# Refining a minibinder against an antibiotic biosynthesis monooxygenase

The binder covers a helical stretch and a neighboring strand of an antibiotic biosynthesis monooxygenase from Gammaproteobacteria, a surface that mixes charged and hydrophobic side chains.

Target sequence: MPVTVILQAQAKPADIENFKTYIAKCLPETRSYNGCINIDIYEDKNNKGSFIFYEYWESVNAYEAYLEYRTKQGVMEKIGSMLITPPEITYYDKVAI

Starting binder, 94 residues: DDINVFANLDLLTEKEIAEARDKVIARIKDPEDRKKLEALRKKYPDPADFFTRLLIESFKRGAKQPVYGAAFEEMRKELRPEVEERAAAKAAAQ

Folding the sequences together gives this model.
Amino acid sequence: MPVTVILQAQAKPADIENFKTYIAKCLPETRSYNGCINIDIYEDKNNKGSFIFYEYWESVNAYEAYLEYRTKQGVMEKIGSMLITPPEITYYDKVAI
Amino acid sequence: DDINVFANLDLLTEKEIAEARDKVIARIKDPEDRKKLEALRKKYPDPADFFTRLLIESFKRGAKQPVYGAAFEEMRKELRPEVEERAAAKAAAQ
């Protein structure tokens, strides 16, 4: 069952550009990862360093396998070091309207 | 700017990771927070899996349940000195 994943993150002011550069480096592998349908990243127009990752995955299990892969790789530890607080991840169902 | 512990986790033994985990859980003062970490330890008895899940839970819960992120940072601090020493020793041997 496909799932929409929203990740909200606030980068440390000194790390905003490093965060964008690092995410851009990671994105090709993320976009080709088994079960990834789409991922786009948005920065708040009025709050620099505030990001939303809008993701669509084939299943929650596929997304969580990806998270585990990136965590063991050390990627999540690196991302976390650039954030003010841990991000928030929320799963959504698409509303058919 | 510290050494990435996950990228170097293979430099640690299962026992060393488990000891760091148990030290950090023992320091938790809030009974409800300690129960969350004890439940996580029961679900993920392999210490490397526990450490992995701890970071994932911190990302999923964010500031709403800060115990996961705080415990992750404490475990990372416990493990980092040995990782740094062994990474340096390995580099010097090459």

The binder's fourth helix lies across the target from Glu64 to Ile89, while its N-terminal end and fifth helix meet the target's Glu77. All structures and outcomes here are computed, not measured in an assay. Each candidate is built on, and compared with, the best design so far, called the incumbent.

## 1. Binder positions 61 and 63

The model says histidine in place of Arg61, with asparagine in place of Ala63, strengthens the interface. Position 61, in helix 4, still only grazes the target, but Asn63 in the following loop settles against the target's Thr85. The binder's Lys60 gains a backbone hydrogen bond to Ile89, and its Asp49 no longer crowds the like-charged Glu68. A better fit along the strand may explain the gain. Both substitutions carry forward.

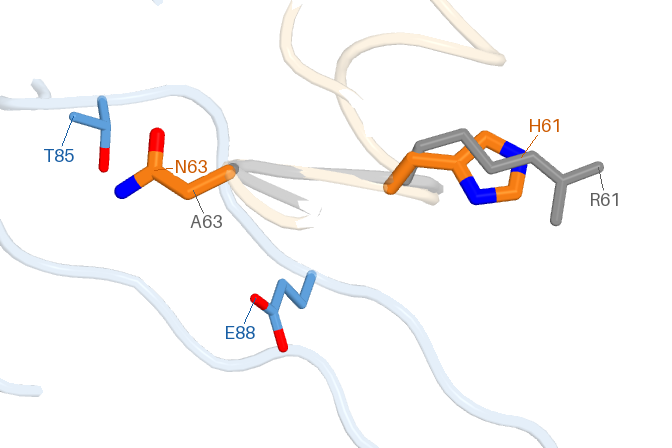
Asn63 and His61 (orange) and the old side chains (gray), with the target's Thr85 and Glu88 (blue). Each close-up shows one of several predicted models, with close polar atoms joined by dashes; a bond that most other predictions lack is treated as absent in the text.

## 2. Binder positions 6 and 69

Owing to glycine in place of Phe6 and alanine in place of Gly69, the modelled complex weakens. In helix 1, Gly6 keeps the backbone hydrogen bond to the target's Glu77 but has no side chain to touch it or Thr71. The binder's Arg76 also loses its salt bridge to Glu77. Ala69, in helix 5, gains contact with Pro86, which apparently does not compensate.

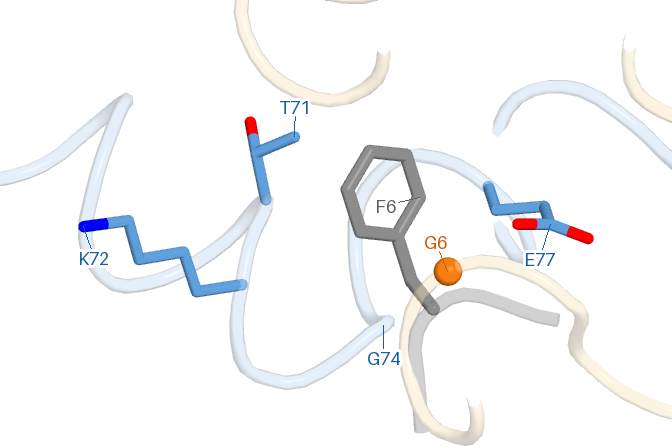
Glycine in place of Phe6, with the target's Thr71 and Glu77.

## 3. Binder positions 6 and 56

In simulations, the candidate with aspartate in place of Phe6 and phenylalanine in place of Ile56 is predicted to bind far less favorably than the incumbent. No reliable bound arrangement emerges, so explanations are speculative. Aspartate could repel the target's Glu77, and a bulky ring might not fit where Ile56 meets Leu67, Glu68 and Thr71.

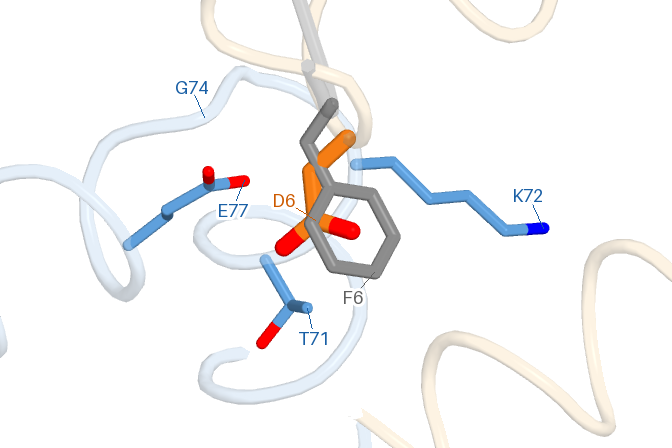
Aspartate in place of Phe6, with the target's Thr71 and Glu77.

## 4. Binder positions 5 and 49

Glycine in place of Val5, serine in place of Asp49: a much worse binder, by prediction. Again the complex cannot be placed with confidence. Val5 bonds through its backbone to the target's Glu77, whereas Asp49 only brushes Lys72. Glycine may make the start of helix 1 too flexible, though no contacts are available to confirm this.

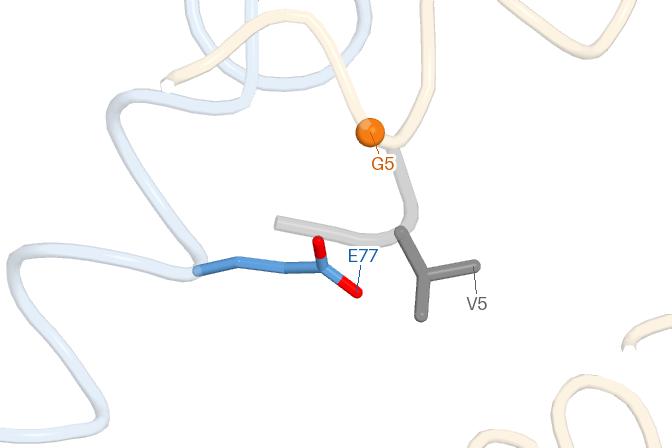
Glycine in place of Val5, with the target's Glu77.

## 5. Binder positions 55 and 59

The model says valine in place of Leu55, with tyrosine in place of Phe59, greatly weakens the interface. Both sit in helix 4. The shorter valine keeps the target's Thr71 but no longer reaches Met76 or Glu77. Tyrosine hydrogen-bonds to the Met76 backbone but loses Ile79 and Gly80. The backbone bonds from the binder's Lys60 to Ile89 and Gly62 to Pro87 also disappear, suggesting a disturbed fit along the strand.

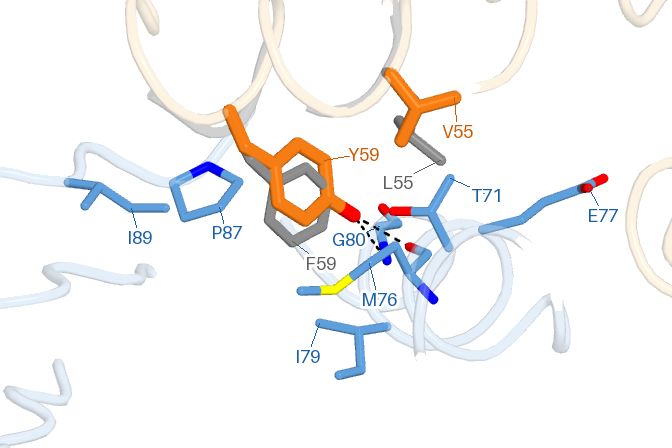
Tyr59 and Val55, with target residues including Thr71, Met76, Ile79 and Pro87.

## 6. Binder positions 63 and 76

With leucine in place of Asn63 and phenylalanine in place of Arg76, the modelled complex holds about as well as before. Leu63 leaves the target's Thr85, and Phe76 touches Glu77 without a salt bridge. The binder's Leu55 loses its packing, but Phe59 adds Pro86 and Ile89, and Asp49 pairs with Lys72. These shifts may cancel out. The incumbent stays.

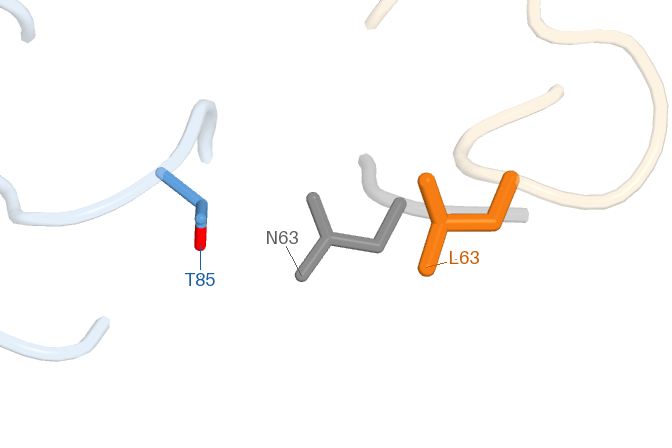
Leucine in place of Asn63, with the target's Thr85.

## 7. Binder positions 20 and 56

In simulations, the candidate with leucine in place of Ala20 and glutamine in place of Ile56 is expected to bind far less favorably. Position 20, in helix 2, has no lasting target contact either way. Gln56 keeps the target's Leu67 and hydrogen-bonds to Thr71, but no longer rests against Glu68, and the binder's Lys60 lets go of Ile89. A polar amide may be a poor substitute for isoleucine's hydrophobic surface.

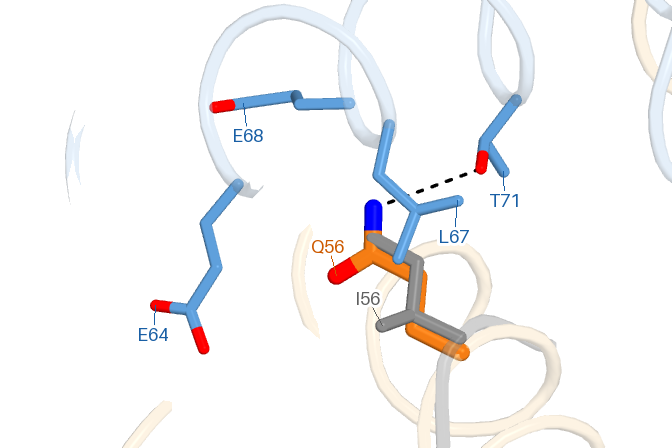
Glutamine in place of Ile56, with the target's Leu67, Glu68 and Thr71.

## 8. Binder positions 55 and 72

Arginine in place of Leu55, methionine in place of Phe72: a much worse predicted binder. Arg55 forms a salt bridge with the target's Glu77 but abandons Met76, while Met72 in helix 5 scarcely reaches Glu77. The binder's Val5 and Phe6 both lose their backbone bonds to that glutamate, so the new charge pair may come at the expense of the existing grip.

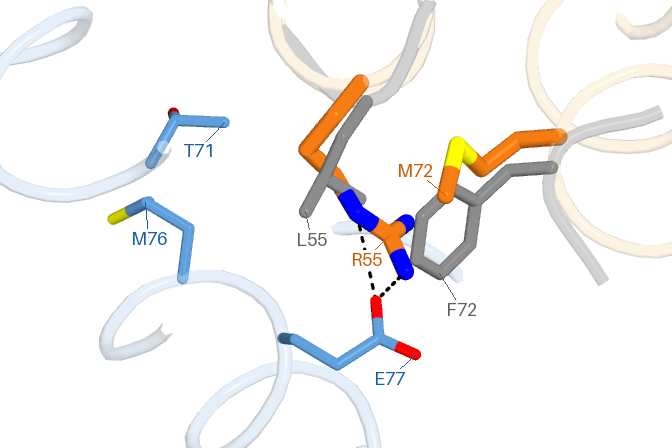
Arg55 and Met72, with the target's Thr71, Met76 and Glu77.

## 9. Binder positions 4 and 63

The model says leucine in place of Asn4, with serine in place of Asn63, weakens the interface sharply. Leu4, in the N-terminal loop, touches the target's Glu77 and Lys78, but its side chain cannot replace asparagine's hydrogen bond to the Gly74 backbone. Ser63 trades Thr85 for hydrogen bonding with Glu88, and the binder's Lys60 loses its backbone bond to Ile89. Since position 63 has already tolerated a change, position 4 is the likelier cause.

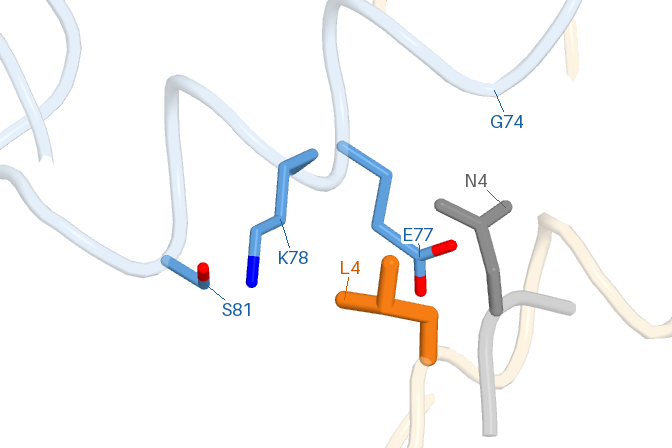
Leucine in place of Asn4, with the target's Gly74, Glu77 and Lys78.

## 10. Binder positions 55 and 59

Owing to glutamate in place of Leu55 and tyrosine in place of Phe59, the modelled complex weakens. Glu55 retains the target's Thr71 and Met76 and hydrogen-bonds to the Glu77 backbone, which may explain why the loss is milder than with valine. Tyrosine again misses Ile79 and Gly80. It makes a backbone bond to Ile89, but the binder's Lys60 and Gly62 lose theirs.

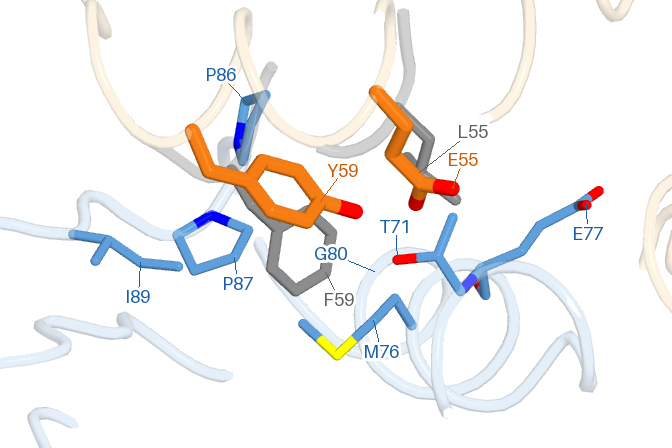
Tyr59 and Glu55, with target residues including Met76, Glu77, Pro87 and Ile89.

## 11. Binder positions 6 and 52

In simulations, the candidate with serine in place of Phe6 and arginine in place of Thr52 is predicted to bind more favorably. Ser6 gives up the target's Thr71 but holds Glu77 through both backbone and hydroxyl, something glycine cannot do. Arg52, in helix 4, keeps contact with Thr71 and Lys72 despite sharing the lysine's charge. The binder's Arg53 adds a salt bridge to Glu68, while Arg76 loses its bridge to Glu77 and Leu55 leaves Thr71. The new polar bonds plausibly outweigh the losses, though neither substitution can be credited alone. Both carry forward.

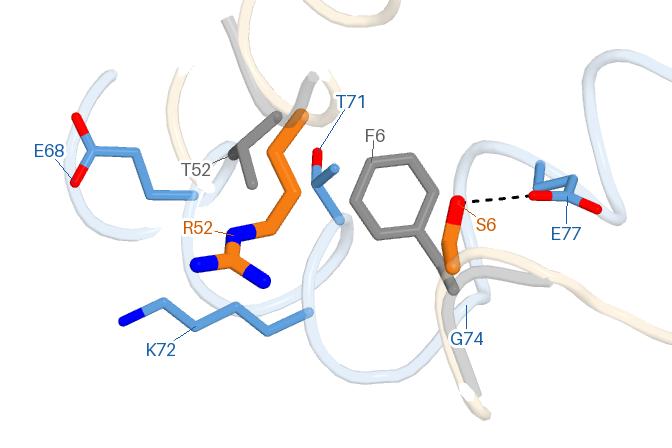
Ser6 and Arg52, with the target's Glu68, Thr71, Lys72 and Glu77.

## 12. Binder positions 55 and 59

Alanine in place of Leu55, methionine in place of Phe59: a far worse binder in the model. Alanine falls short of the target's Met76 and Glu77. Methionine keeps Met76 and Pro87 but misses Ile79 and Gly80. Together they probably leave this hydrophobic patch underfilled.

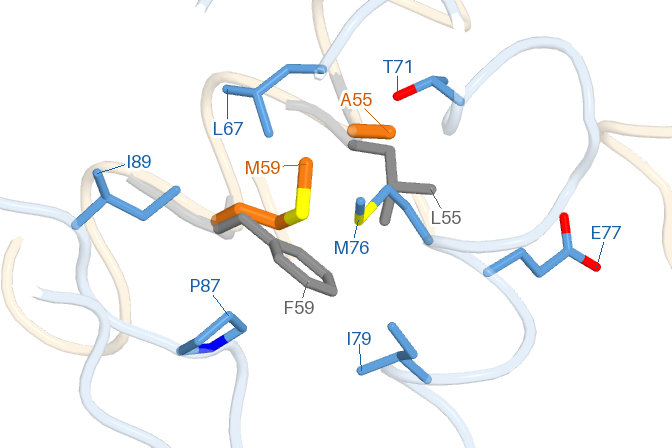
Met59 and Ala55, with target residues including Met76, Glu77, Ile79 and Pro87.

## 13. Binder positions 52 and 59

The model says alanine in place of Arg52, with tryptophan in place of Phe59, weakens the interface. Ala52 still touches the target's Thr71 and Lys72, without the charge conflict. Trp59 loses Gly80 but reaches Leu7 and Ile89. As with tyrosine, the binder's Lys60 and Gly62 lose their backbone bonds, so a larger ring may nudge them off the strand.

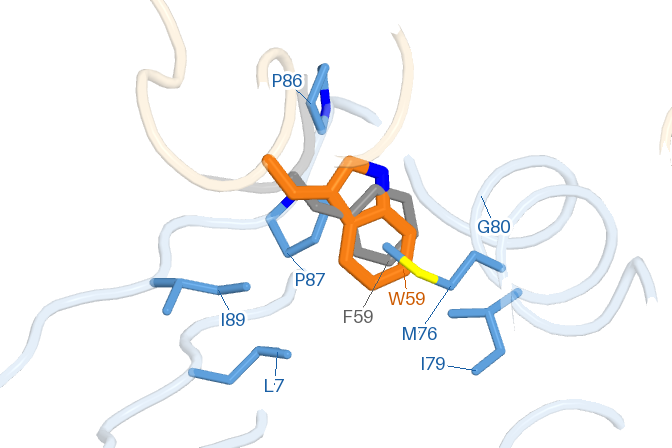
Tryptophan in place of Phe59, with target residues including Leu7, Met76 and Ile89.

## 14. Binder positions 56 and 59

Owing to leucine in place of Ile56 and proline in place of Phe59, the modelled complex weakens greatly. Leu56 preserves contact with the target's Leu67 and Glu68. Pro59 loses Met76, Ile79 and Gly80, and the binder's Lys60 parts from Ile89. Proline is the likelier problem, since it is small and tends to distort helices.

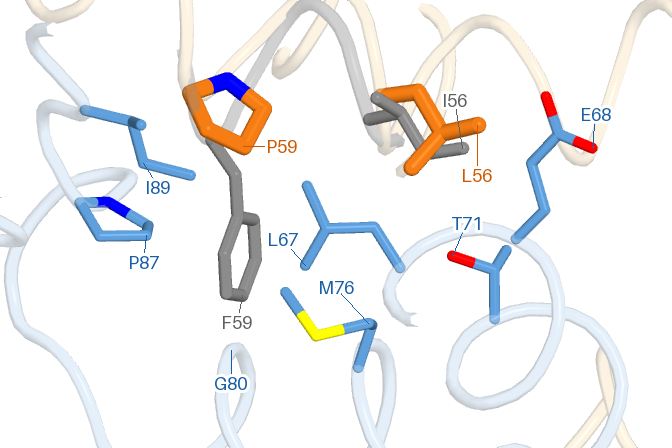
Pro59 and Leu56, with target residues including Leu67, Glu68, Met76 and Pro87.

## 15. Binder positions 55 and 64

In simulations, the candidate with tryptophan in place of Leu55 and leucine in place of Lys64 is predicted to bind far less favorably. Trp55 spreads onto the target's Gly80 and Pro86 while the binder's Phe59 loses Ile79 and Gly80, as though the rings compete for space. Leu64, in the loop after helix 4, forfeits the salt bridge to Glu88. Either change could be costly.

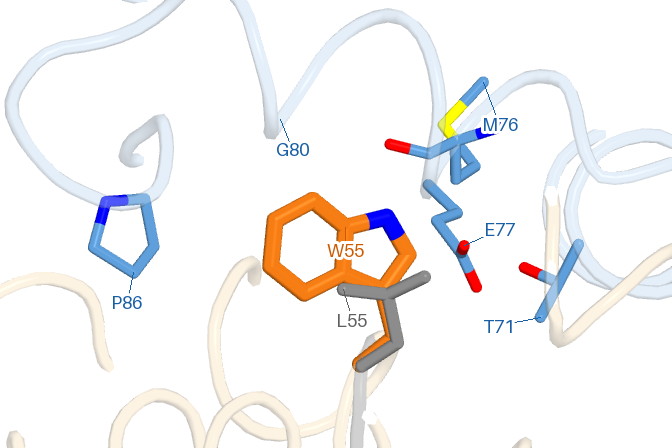
Tryptophan in place of Leu55, with target residues including Met76, Gly80 and Pro86.

## 16. Binder positions 5 and 53

Alanine in place of Val5, histidine in place of Arg53: a much worse predicted binder. Ala5 keeps the backbone bond to the target's Glu77. Arg53, in helix 4, bridges Glu64 and Glu68, whereas the shorter, mostly neutral histidine hydrogen-bonds only to Glu68. Lost charge pairing is the likeliest explanation, although valine may matter in ways the contacts do not show.

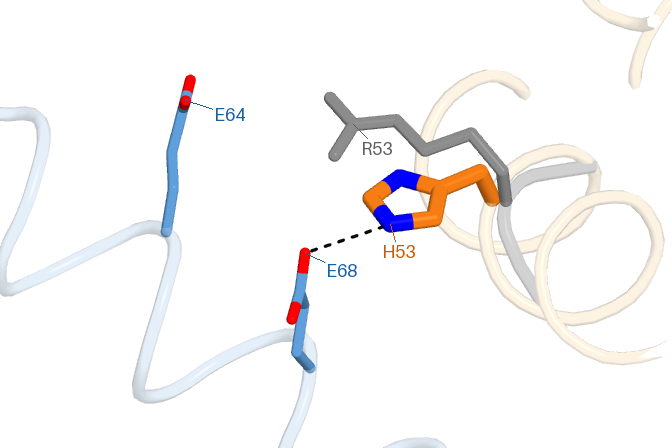
Histidine in place of Arg53, with the target's Glu64 and Glu68.

## 17. Binder positions 58 and 59

The model says aspartate in place of Ser58, with tyrosine in place of Phe59, weakens the interface severely. Asp58, in helix 4, brings a charge against the target's nonpolar Pro86. Tyr59 hydrogen-bonds to the backbones of Met76 and Gly80 but loses Ile79. Once more the binder's Lys60 and Gly62 lose their backbone bonds, which the hydroxyl's new bonds apparently cannot repay.

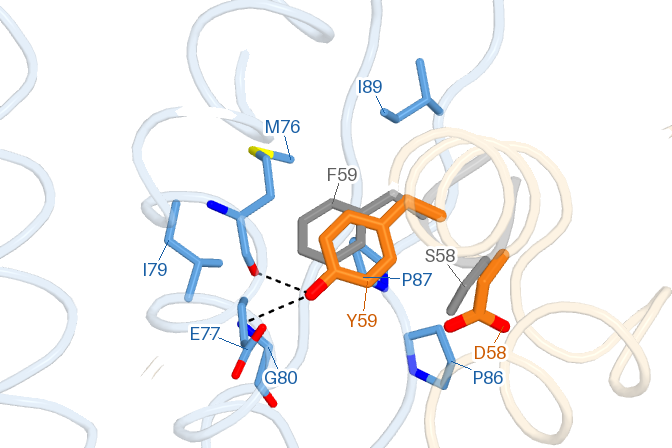
Tyr59 and Asp58, with target residues including Met76, Gly80, Pro86 and Pro87.

## What this target wants from a binder

The best design is candidate 11, which carries Ser6, Arg52, His61 and Asn63 and is predicted to bind far better than the start, with a confidently modelled interface.

Final binder: DDINVSANLDLLTEKEIAEARDKVIARIKDPEDRKKLEALRKKYPDPADFFRRLLIESFKHGNKQPVYGAAFEEMRKELRPEVEERAAAKAAAQ

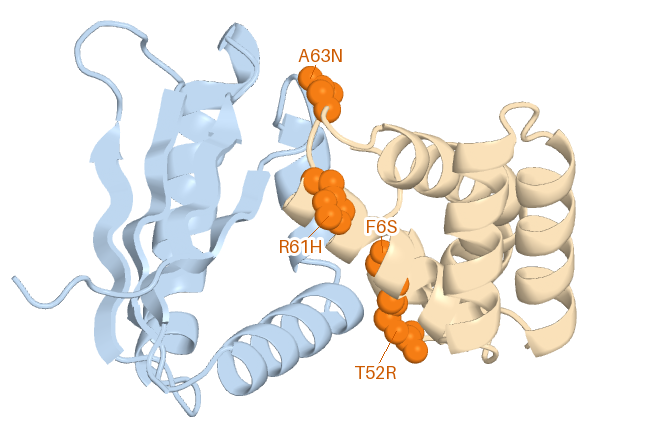
The final complex, with the target pale blue, the binder pale orange and side chains that differ from the start as orange spheres.

Because substitutions come in pairs, preferences at single positions are inferences. The predictions favor a hydrophobic center of precise size: Phe59 against the target's Met76, Ile79, Gly80 and Pro87, supported by Leu55 and Ile56. Every candidate that alters one of these binder positions fares worse.

Around that center, they favor polar side chains matched to the target. The binder's Asn4 bonds to the Gly74 backbone, Val5 and Ser6 hold Glu77, and Phe72 rests against it. Positive charges meet the other glutamates: Arg53 pairs with Glu64 and Glu68, Lys60 with Glu64, and Lys64 with Glu88. Binder positions 63 and 76 appear more forgiving.

The predictions argue against glycine at binder positions 5 and 6, aspartate at 6, and shrinking, enlarging or adding charge to the hydrophobic center. They also disfavor new side-chain contacts that cost the backbone bonds from the binder's Lys60 and Gly62 to the target's Ile89 and Pro87.